A phenylalanine on a helix, with valine, methionine and a second phenylalanine nearby, marks the site on this target, a bacterial MaoC family dehydratase. Every structure and binding effect described here is a computed prediction, and none has been measured.

The target sequence: MALDFNSVELGTKLPDVVRKVNHDVIDRFAVGSFDYNPIHLDPEWKKKMNLPGGKSNIGHGQMTMSFMASVVTDWVCPAGGMVSKIDAKYIKPVLPGDVITSCGTVTEKHFHGAGKNFVVVEVFAQNQNGEKVAVGEVEAIIP

The starting design, a 67-residue minibinder: MARQRLNEIQAIMLMGLFWEVFENWNDAKSPEERERALQKFREKLRLYFPGNDELVEYIMEYIRAEL

The two are predicted to dock like this:
Amino acid sequence: MALDFNSVELGTKLPDVVRKVNHDVIDRFAVGSFDYNPIHLDPEWKKKMNLPGGKSNIGHGQMTMSFMASVVTDWVCPAGGMVSKIDAKYIKPVLPGDVITSCGTVTEKHFHGAGKNFVVVEVFAQNQNGEKVAVGEVEAIIP
Amino acid sequence: MARQRLNEIQAIMLMGLFWEVFENWNDAKSPEERERALQKFREKLRLYFPGNDELVEYIMEYIRAEL
């Protein structure tokens, strides 16, 4: 049964995404570089991100945002949808060894016609102690 | 080889996929499980970048070298 805009109801909870914050993965992110990496393509984006390749393995910004975005992309992309906007606020540091659960709930539906209908998903990420480490809002186009 | 710029949203989405494949690779217990993790990653890349198989294969070459 395919996801489509008409079938989505306000209050729908998306499947959770769980990530283990592993030093090895953080280190690989810190050293990676390629032409499609936004760090190399947008200097303002580099300034907005506290890159994890520094002296600290605390990855709070970009990494945590990607965890929350995955909740929505795993849900909409198989149906041909796409994330169109992500906003996040970071509350607590994410530390190596944390287990981060990211959650999303549909809070708005916006009808604009074929290819332009979108939903708003309120997202948050919490650590293994139930403490929120980030909150955010994701807009996603749904066919 | 096609060269393509990623916008900020695409970059965040791709970072999520990188995290997933690195985690699955690290958790894998056999070469077969590692290959399955890579194929799952490839299929998600196709969903995230529909119609852009050149970009997908470029990213696959990059990730195989990093793993």

That helix phenylalanine is the target's Phe29, and the binder's first helix lies across it. Edits always refer to the binder. Each variant is made from the running best, which is initially the starting design.

## Variant 1

L14A shortens a first-helix leucine that has no steady target contact. Judged against the running best, it confers diminished predicted binding.

Ala14 makes no steady contact either, and the binder's Ile12 loses the target's Gln62. The leucine may support the binder's own fold, though the contacts do not establish this.

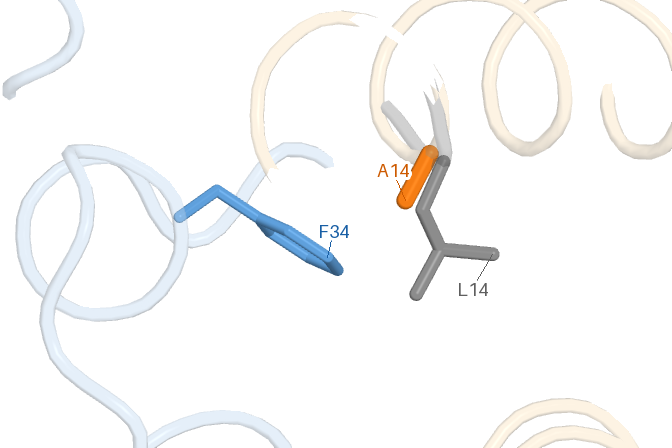
L14A near the target's Phe34, with the old side chain gray, the new one orange and target residues blue. Only one of the repeated predictions is pictured each time, with dashes for its possible hydrogen bonds; the text follows the consensus of the predictions, so the two can differ.

## Variant 2

M13H replaces a first-helix methionine that rests on the target's Thr73. Following this edit, the target is expected to be bound worse than by the running best.

His13 keeps that contact and adds a hydrogen bond to it, while the binder's Ile12 slips off the target's Gln62. A rigid polar ring may fit less well than a flexible nonpolar chain.

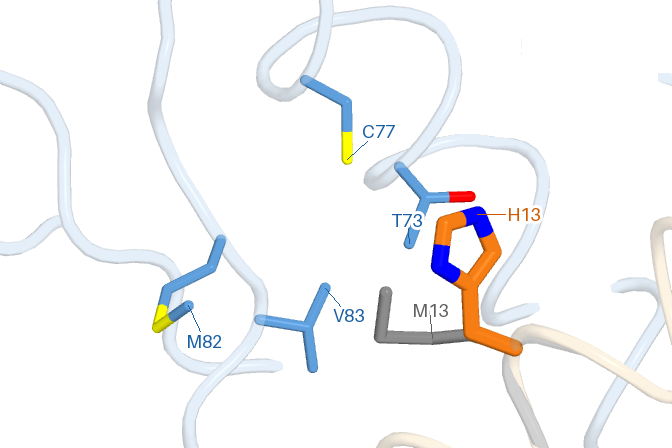
M13H with the target's Thr73, Cys77, Met82 and Val83.

## Variant 3

A11G and I12F alter the first helix, and L47A the second. Ala11 touches the target's Trp45, Ile12 its Gln62, Met65, Ser66 and Ile86, and Leu47 its Cys77 and Pro78. The predicted effect on binding is detrimental.

Phe12 reaches the target's Tyr36 but gives up Ser66 and Ile86. Gly11 loses Trp45, and Ala47 loses Pro78. Thinner packing and a helix loosened by glycine could both contribute.

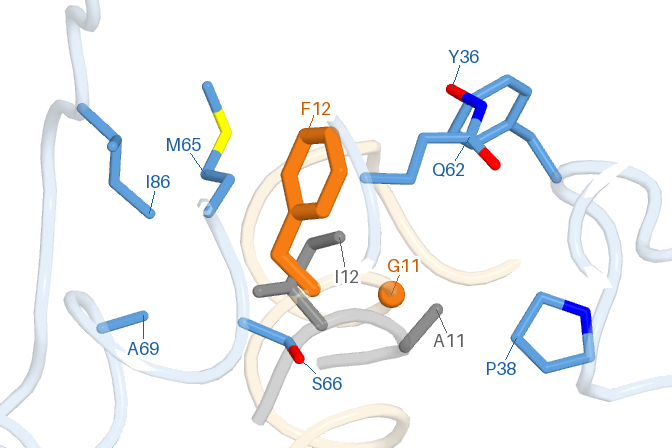
I12F and A11G with the target's Tyr36, Pro38, Gln62, Met65, Ser66 and Ile86.

## Variant 4

R3E, K44M and L67M come together. Arg3, in a loop, has no steady contact, second-helix Lys44 forms a salt bridge with the target's Asp74, and terminal Leu67 grazes its Arg28. In predicted binding, the advantage goes to the running best by a wide margin.

The variant cannot be placed reliably on the target. Methionine cannot form the salt bridge, a plausible cost, but the edits are not separated.

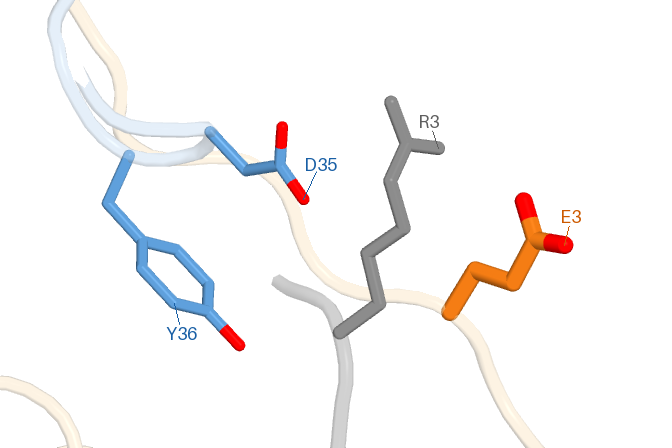
R3E, laid onto the earlier design's pose, with the target's Asp35 and Tyr36.

## Variant 5

R5V changes a loop arginine lying against the target's Leu41. I12N and M13L change the residues on its Met65 patch and Thr73, respectively. The computed outcome for engagement of the target is a loss.

Val5 leaves Leu41, while Leu13 keeps Thr73 and adds the target's Val83. Asn12 hydrogen-bonds to Gln62 but releases Ser66 and Ile86, so a polar amide may be a poor trade for isoleucine's packing.

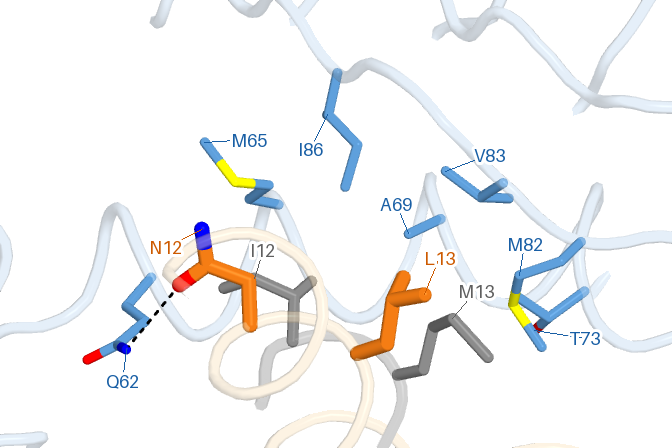
I12N and M13L with the target's Gln62, Met65, Thr73, Val83 and Ile86.

## Variant 6

L6M and A11G change residues touching the target's Tyr36 and Trp45. W19K replaces a first-helix tryptophan set among its Arg19, Val21, Val25, Ile26, Phe29, Met63 and Phe67. Judged against the running best, these edits confer greatly diminished predicted binding.

No dependable arrangement of the complex emerges. A likely contributor is lysine, which would bring positive charge into a mostly nonpolar pocket bordered by arginine.

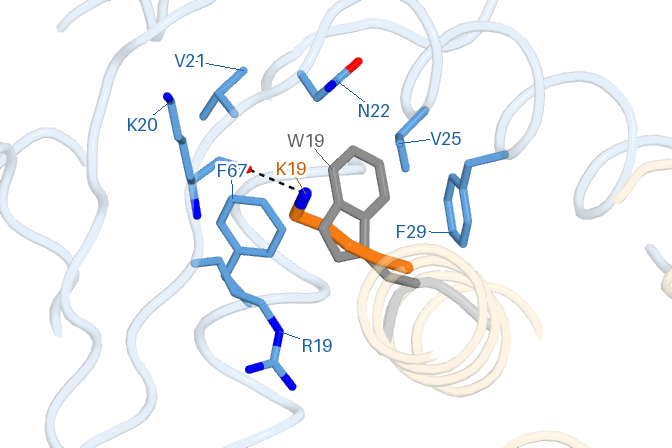
W19K with the target's Arg19, Val21, Val25, Phe29 and Phe67.

## Variant 7

L47E puts an acid in place of the second-helix leucine on the target's Cys77 and Pro78. Following this edit, the target is expected to be bound better, and the variant becomes the running best.

Glu47 keeps both contacts, presumably through its carbon stem. Elsewhere, the binder's Leu6 meets the target's Leu41, and its Tyr62 hydrogen-bonds to the target's Asp35. The gain may be indirect, since the local contacts do not explain it.

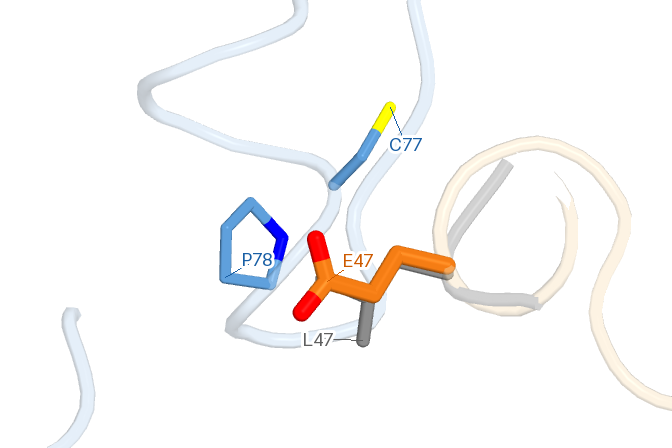
L47E with the target's Cys77 and Pro78.

## Variant 8

E47Q, Y48F and E66Q each remove a charge or hydroxyl. Glu47 lies on the target's Cys77 and Pro78, Tyr48 packs against its Thr73 and Cys77 and hydrogen-bonds to Thr73 and Asp74, and third-helix Glu66 sits near its like-charged Asp35. The modelled effect on binding is detrimental.

Gln47 retains its contacts and Gln66 touches the target only lightly. Phe48 merely brushes the target's Met82, suggesting that the hydroxyl holds the ring in place.

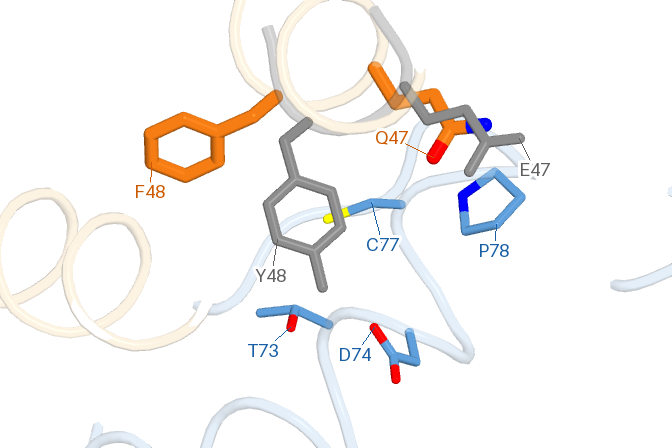
Y48F and E47Q with the target's Thr73, Asp74, Cys77 and Pro78.

## Variant 9

R3E and E8D change residues without steady contacts. E20A removes a first-helix glutamate that forms a salt bridge with the target's Arg19 but also lies near its Asp74. Predicted binding strongly favors the running best.

Glu3 gains a hydrogen bond to the target's His40, Asp8 stays free, and Ala20 hardly reaches Arg19. Losing the charge pair may outweigh any relief from repulsion.

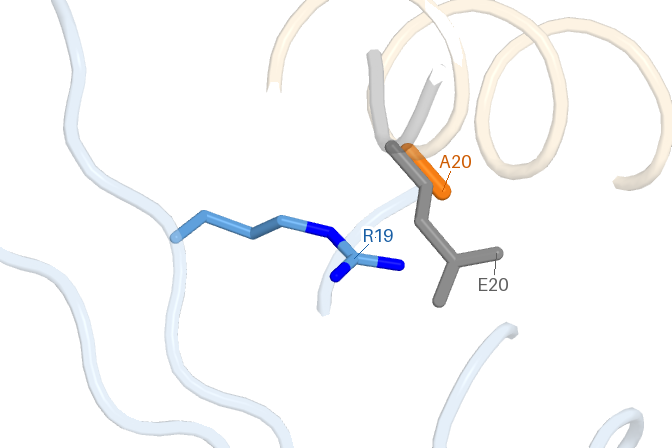
E20A with the target's Arg19.

## Variant 10

M15Y replaces a first-helix methionine packed against the target's Phe29 and Gln62. The predicted outcome for engagement is a large loss.

Tyr15 keeps Phe29 and reaches the target's Val31, Ile58, Met63 and Ser66, but the binder shifts, and its Leu6, Ala11 and Phe18 lose contacts. The ring probably fits only by displacing the helix.

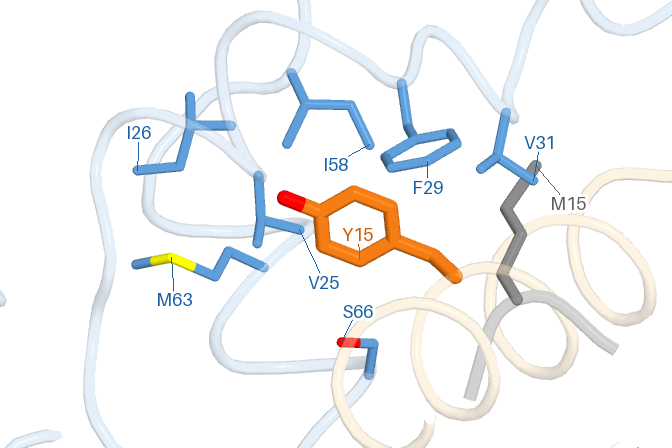
M15Y with the target's Phe29, Val31, Ile58, Met63 and Ser66.

## Variant 11

E23N shortens a first-helix glutamate hydrogen-bonded to the backbone of the target's Lys20. K44E reverses the charge paired with its Asp74, and E47F places a ring at the position touching Cys77 and Pro78. Judged against the running best, the set confers much weaker predicted binding.

The binder's placement becomes uncertain. Repulsion between Glu44 and the target's Asp74 is one possible cause.

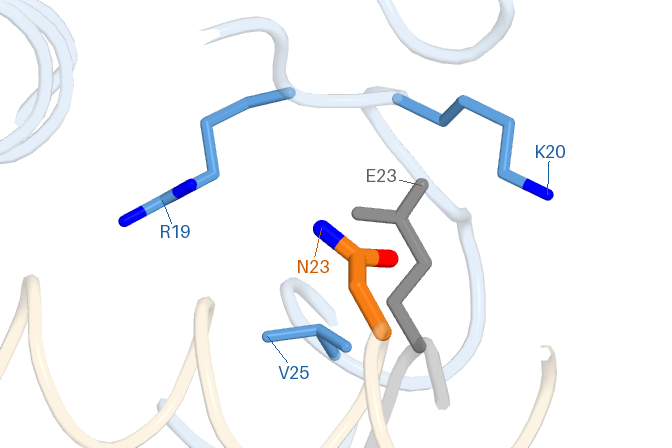
E23N with the target's Arg19, Lys20 and Val25.

## Variant 12

F18I changes a first-helix ring on the target's Gly32 and Tyr36, W19Y changes the pocket tryptophan, and L67V trims the residue grazing its Arg28. Following these edits, the target is expected to be bound better, and all three carry forward.

The binder shifts, with Ile18 on the target's Phe29 and Val67 free. Tyr19 keeps the target's Arg19, Val25, Phe29, Met63 and Phe67 and adds a hydrogen bond to the Lys20 backbone. A ring with a polar tip plausibly suits this pocket, although the credit is shared.

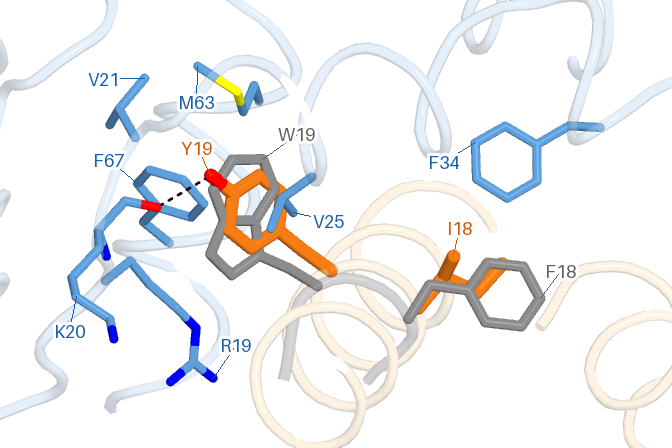
W19Y and F18I with the target's Arg19, Lys20, Val25, Met63 and Phe67.

## Variant 13

L14I, E20V and F22D all fall in the first helix. Leu14 has no steady contact, Glu20 lies against the target's Arg19, and Phe22 against its Arg28. The predicted effect on binding is strongly detrimental.

The variant has no reliable bound position. Isoleucine, valine and aspartate all favor helices less than the residues they replace, so helix stability may suffer along with packing.

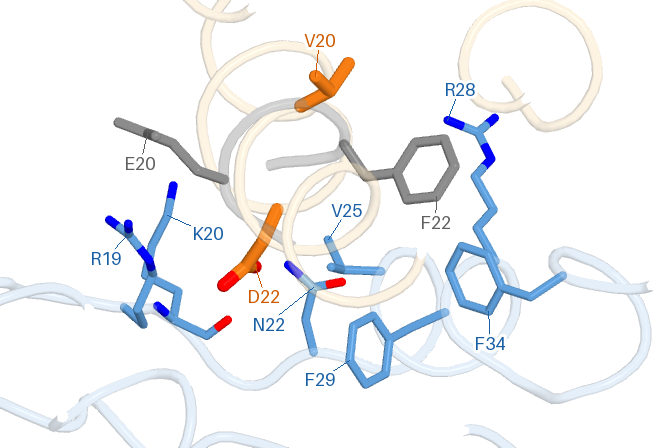
F22D and E20V, laid onto the earlier design's pose, with the target's Arg19, Val25, Arg28 and Phe29.

## Variant 14

E23P replaces the glutamate that touches the target's Arg19 and Lys20 and bonds to the latter's backbone. In computed binding, the running best has a large advantage.

Pro23 makes no steady contact, and the binder moves, pulling its Ile9 and Met15 off some partners. Proline lacks a backbone NH and probably distorts the helix, besides removing the bond to the target.

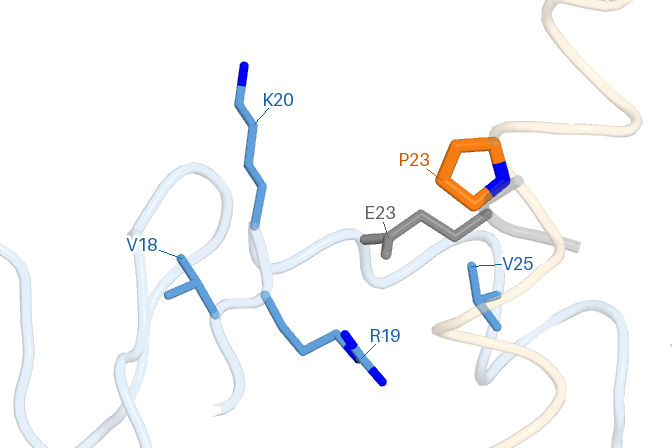
E23P with the target's Val18, Arg19, Lys20 and Val25.

## Variant 15

Y19D replaces the pocket tyrosine, E47D shortens the acid on the target's Cys77 and Pro78, and Y58W enlarges a third-helix residue with no steady contact. The predicted outcome for engagement is a large loss.

The binder shifts, Asp47 keeps its contacts, and Trp58 finds the target's Pro38, Leu41, Trp45 and Lys46. Asp19 forms a salt bridge with the target's Arg19 but abandons Val25, Phe29 and Met63. The charge pair probably cannot repay an underfilled pocket.

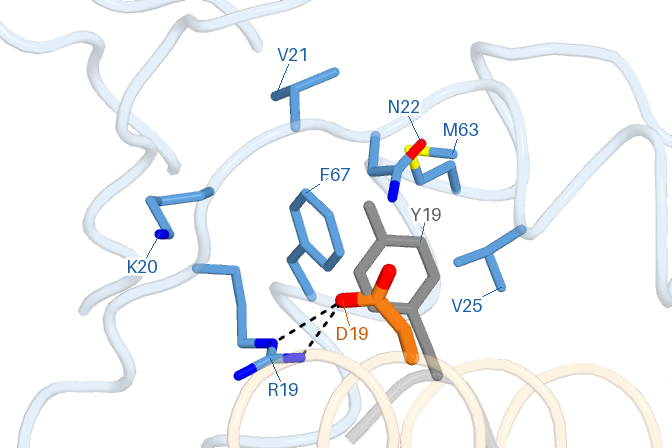
Y19D with the target's Arg19, Lys20, Val25, Met63 and Phe67.

## Variant 16

Y19Q alone exchanges the pocket tyrosine, with its bond to the target's Lys20 backbone, for a neutral amide. Judged against the running best, it confers diminished predicted binding.

Gln19 retains only the target's Val25 and Phe67, and the binder shifts. This isolated edit supports the inference that the pocket prefers an aromatic ring.

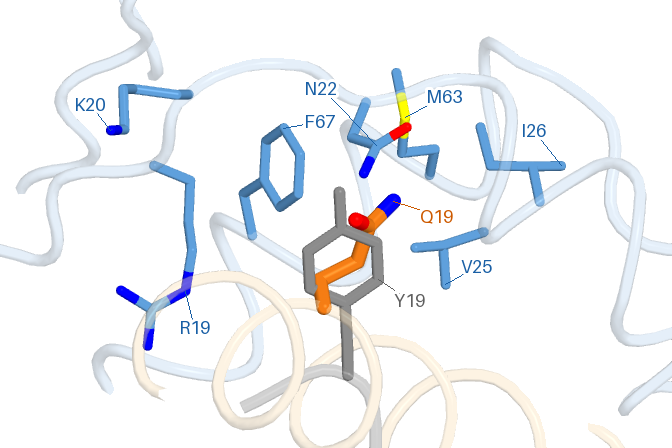
Y19Q with the target's Arg19, Lys20, Val25, Met63 and Phe67.

## Variant 17

R5E reverses a loop charge that now has no steady contact. A11S and E20L change residues touching the target's Trp45 and Arg19. Following these edits, the target is expected to be bound far worse than by the running best.

Glu5 lands against the target's like-charged Asp35, Ser11 loses its contact, and Leu20 touches Arg19 without offering an opposite charge. Poorer charge matching is a likely explanation.

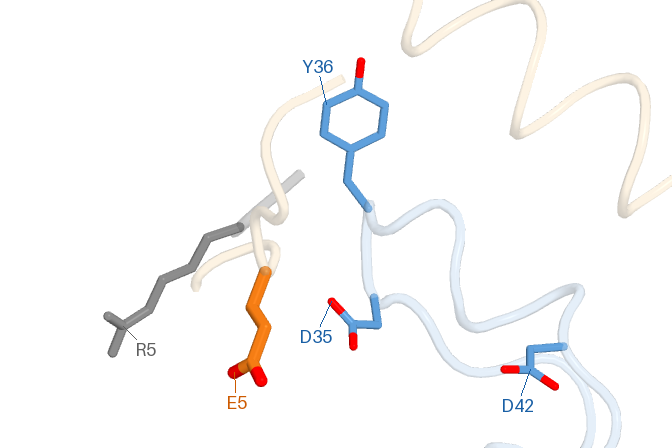
R5E with the target's Asp35, Tyr36 and Asp42.

## Variant 18

A11M lengthens the alanine on the target's Trp45. N26H changes a first-helix residue that skims its Asp24, Val25 and Arg28, and E66L a third-helix residue that skims Arg28. The predicted effect on binding is favorable, and this becomes the running best.

Met11 packs against the target's Ser33 and Leu41, and His26 against its Asn22, Asp24 and Val25. Leu66 rests on the target's Val31 and bonds through its own backbone to Arg28. Together they appear to firm up the edges of the interface.

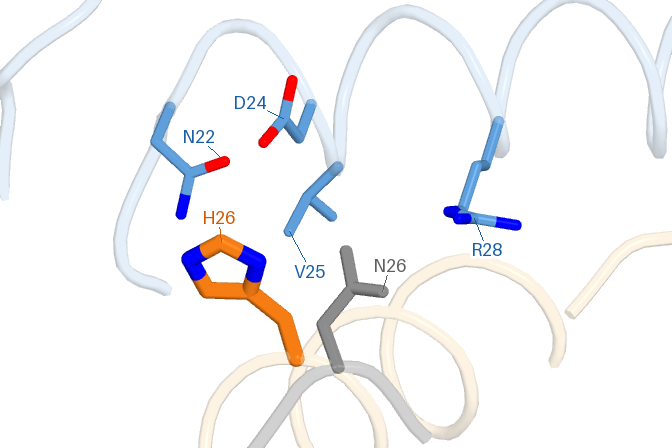
N26H with the target's Asn22, Asp24, Val25 and Arg28.

## Variant 19

I12V trims the residue on the target's Met65, Ser66 and Ile86, M15Q changes the one on its Phe29 and Gln62, and E23W replaces the glutamate bonded to its Lys20 backbone. Predicted binding favors the running best.

Val12 loses Ser66, Gln15 hydrogen-bonds to Gln62, and Trp23 gains packing but forfeits the backbone bond. The binder's Asp27 also loses its salt bridge with the target's Lys20. The weakened polar network there may contribute.

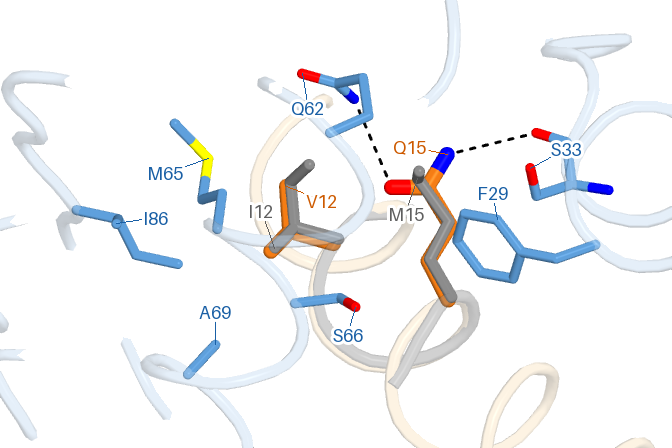
M15Q and I12V with the target's Phe29, Ser33, Gln62, Met65, Ser66 and Ile86.

## The final design

The overall best is variant 18, which carries A11M, F18I, W19Y, N26H, L47E, E66L and L67V. Its interface is confidently modelled, and its predicted binding is far better than the starting design's.

The final sequence: MARQRLNEIQMIMLMGLIYEVFENWHDAKSPEERERALQKFREKLREYFPGNDELVEYIMEYIRALV

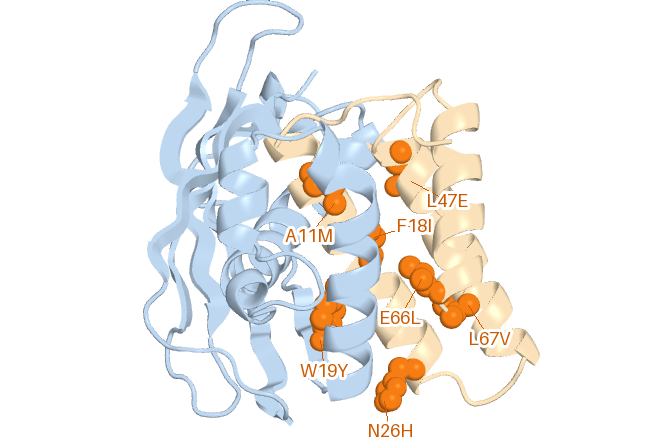
The whole final complex, with the target pale blue, the binder pale orange and side chains that differ from the start as orange spheres.

## What the target wants

The predictions favor an intact first helix with a nonpolar face. Binder position 19 suits an aromatic ring among the target's Val25, Phe29, Met63 and Phe67, with tyrosine also bonding to the Lys20 backbone. Position 12 suits isoleucine against the target's Met65 and Ile86, and positions 13 and 15 suit flexible methionines. The binder's Ile18 and Phe22 complete the cover over the target's Phe29.

Around this core, the favored designs keep acids at binder positions 20, 23 and 27 facing the target's Arg19 and Lys20. They also keep Lys44 and Tyr48 facing its Asp74 and Thr73, and Glu47 on its Cys77 and Pro78. The binder's Met11, His26 and Leu66 extend the edges, while its Tyr62 bonds to the target's backbone. Many of these preferences rest on grouped edits and remain tentative.

The predictions disfavor nonaromatic polar residues at binder position 19, rings at 13 and 15, proline at 23 and trimming Leu14. More tentatively, they disfavor stripping the acid from position 20 or placing new acids beside the target's Asp35 or Asp74. An added contact is not enough by itself if it costs packing or displaces the main helix.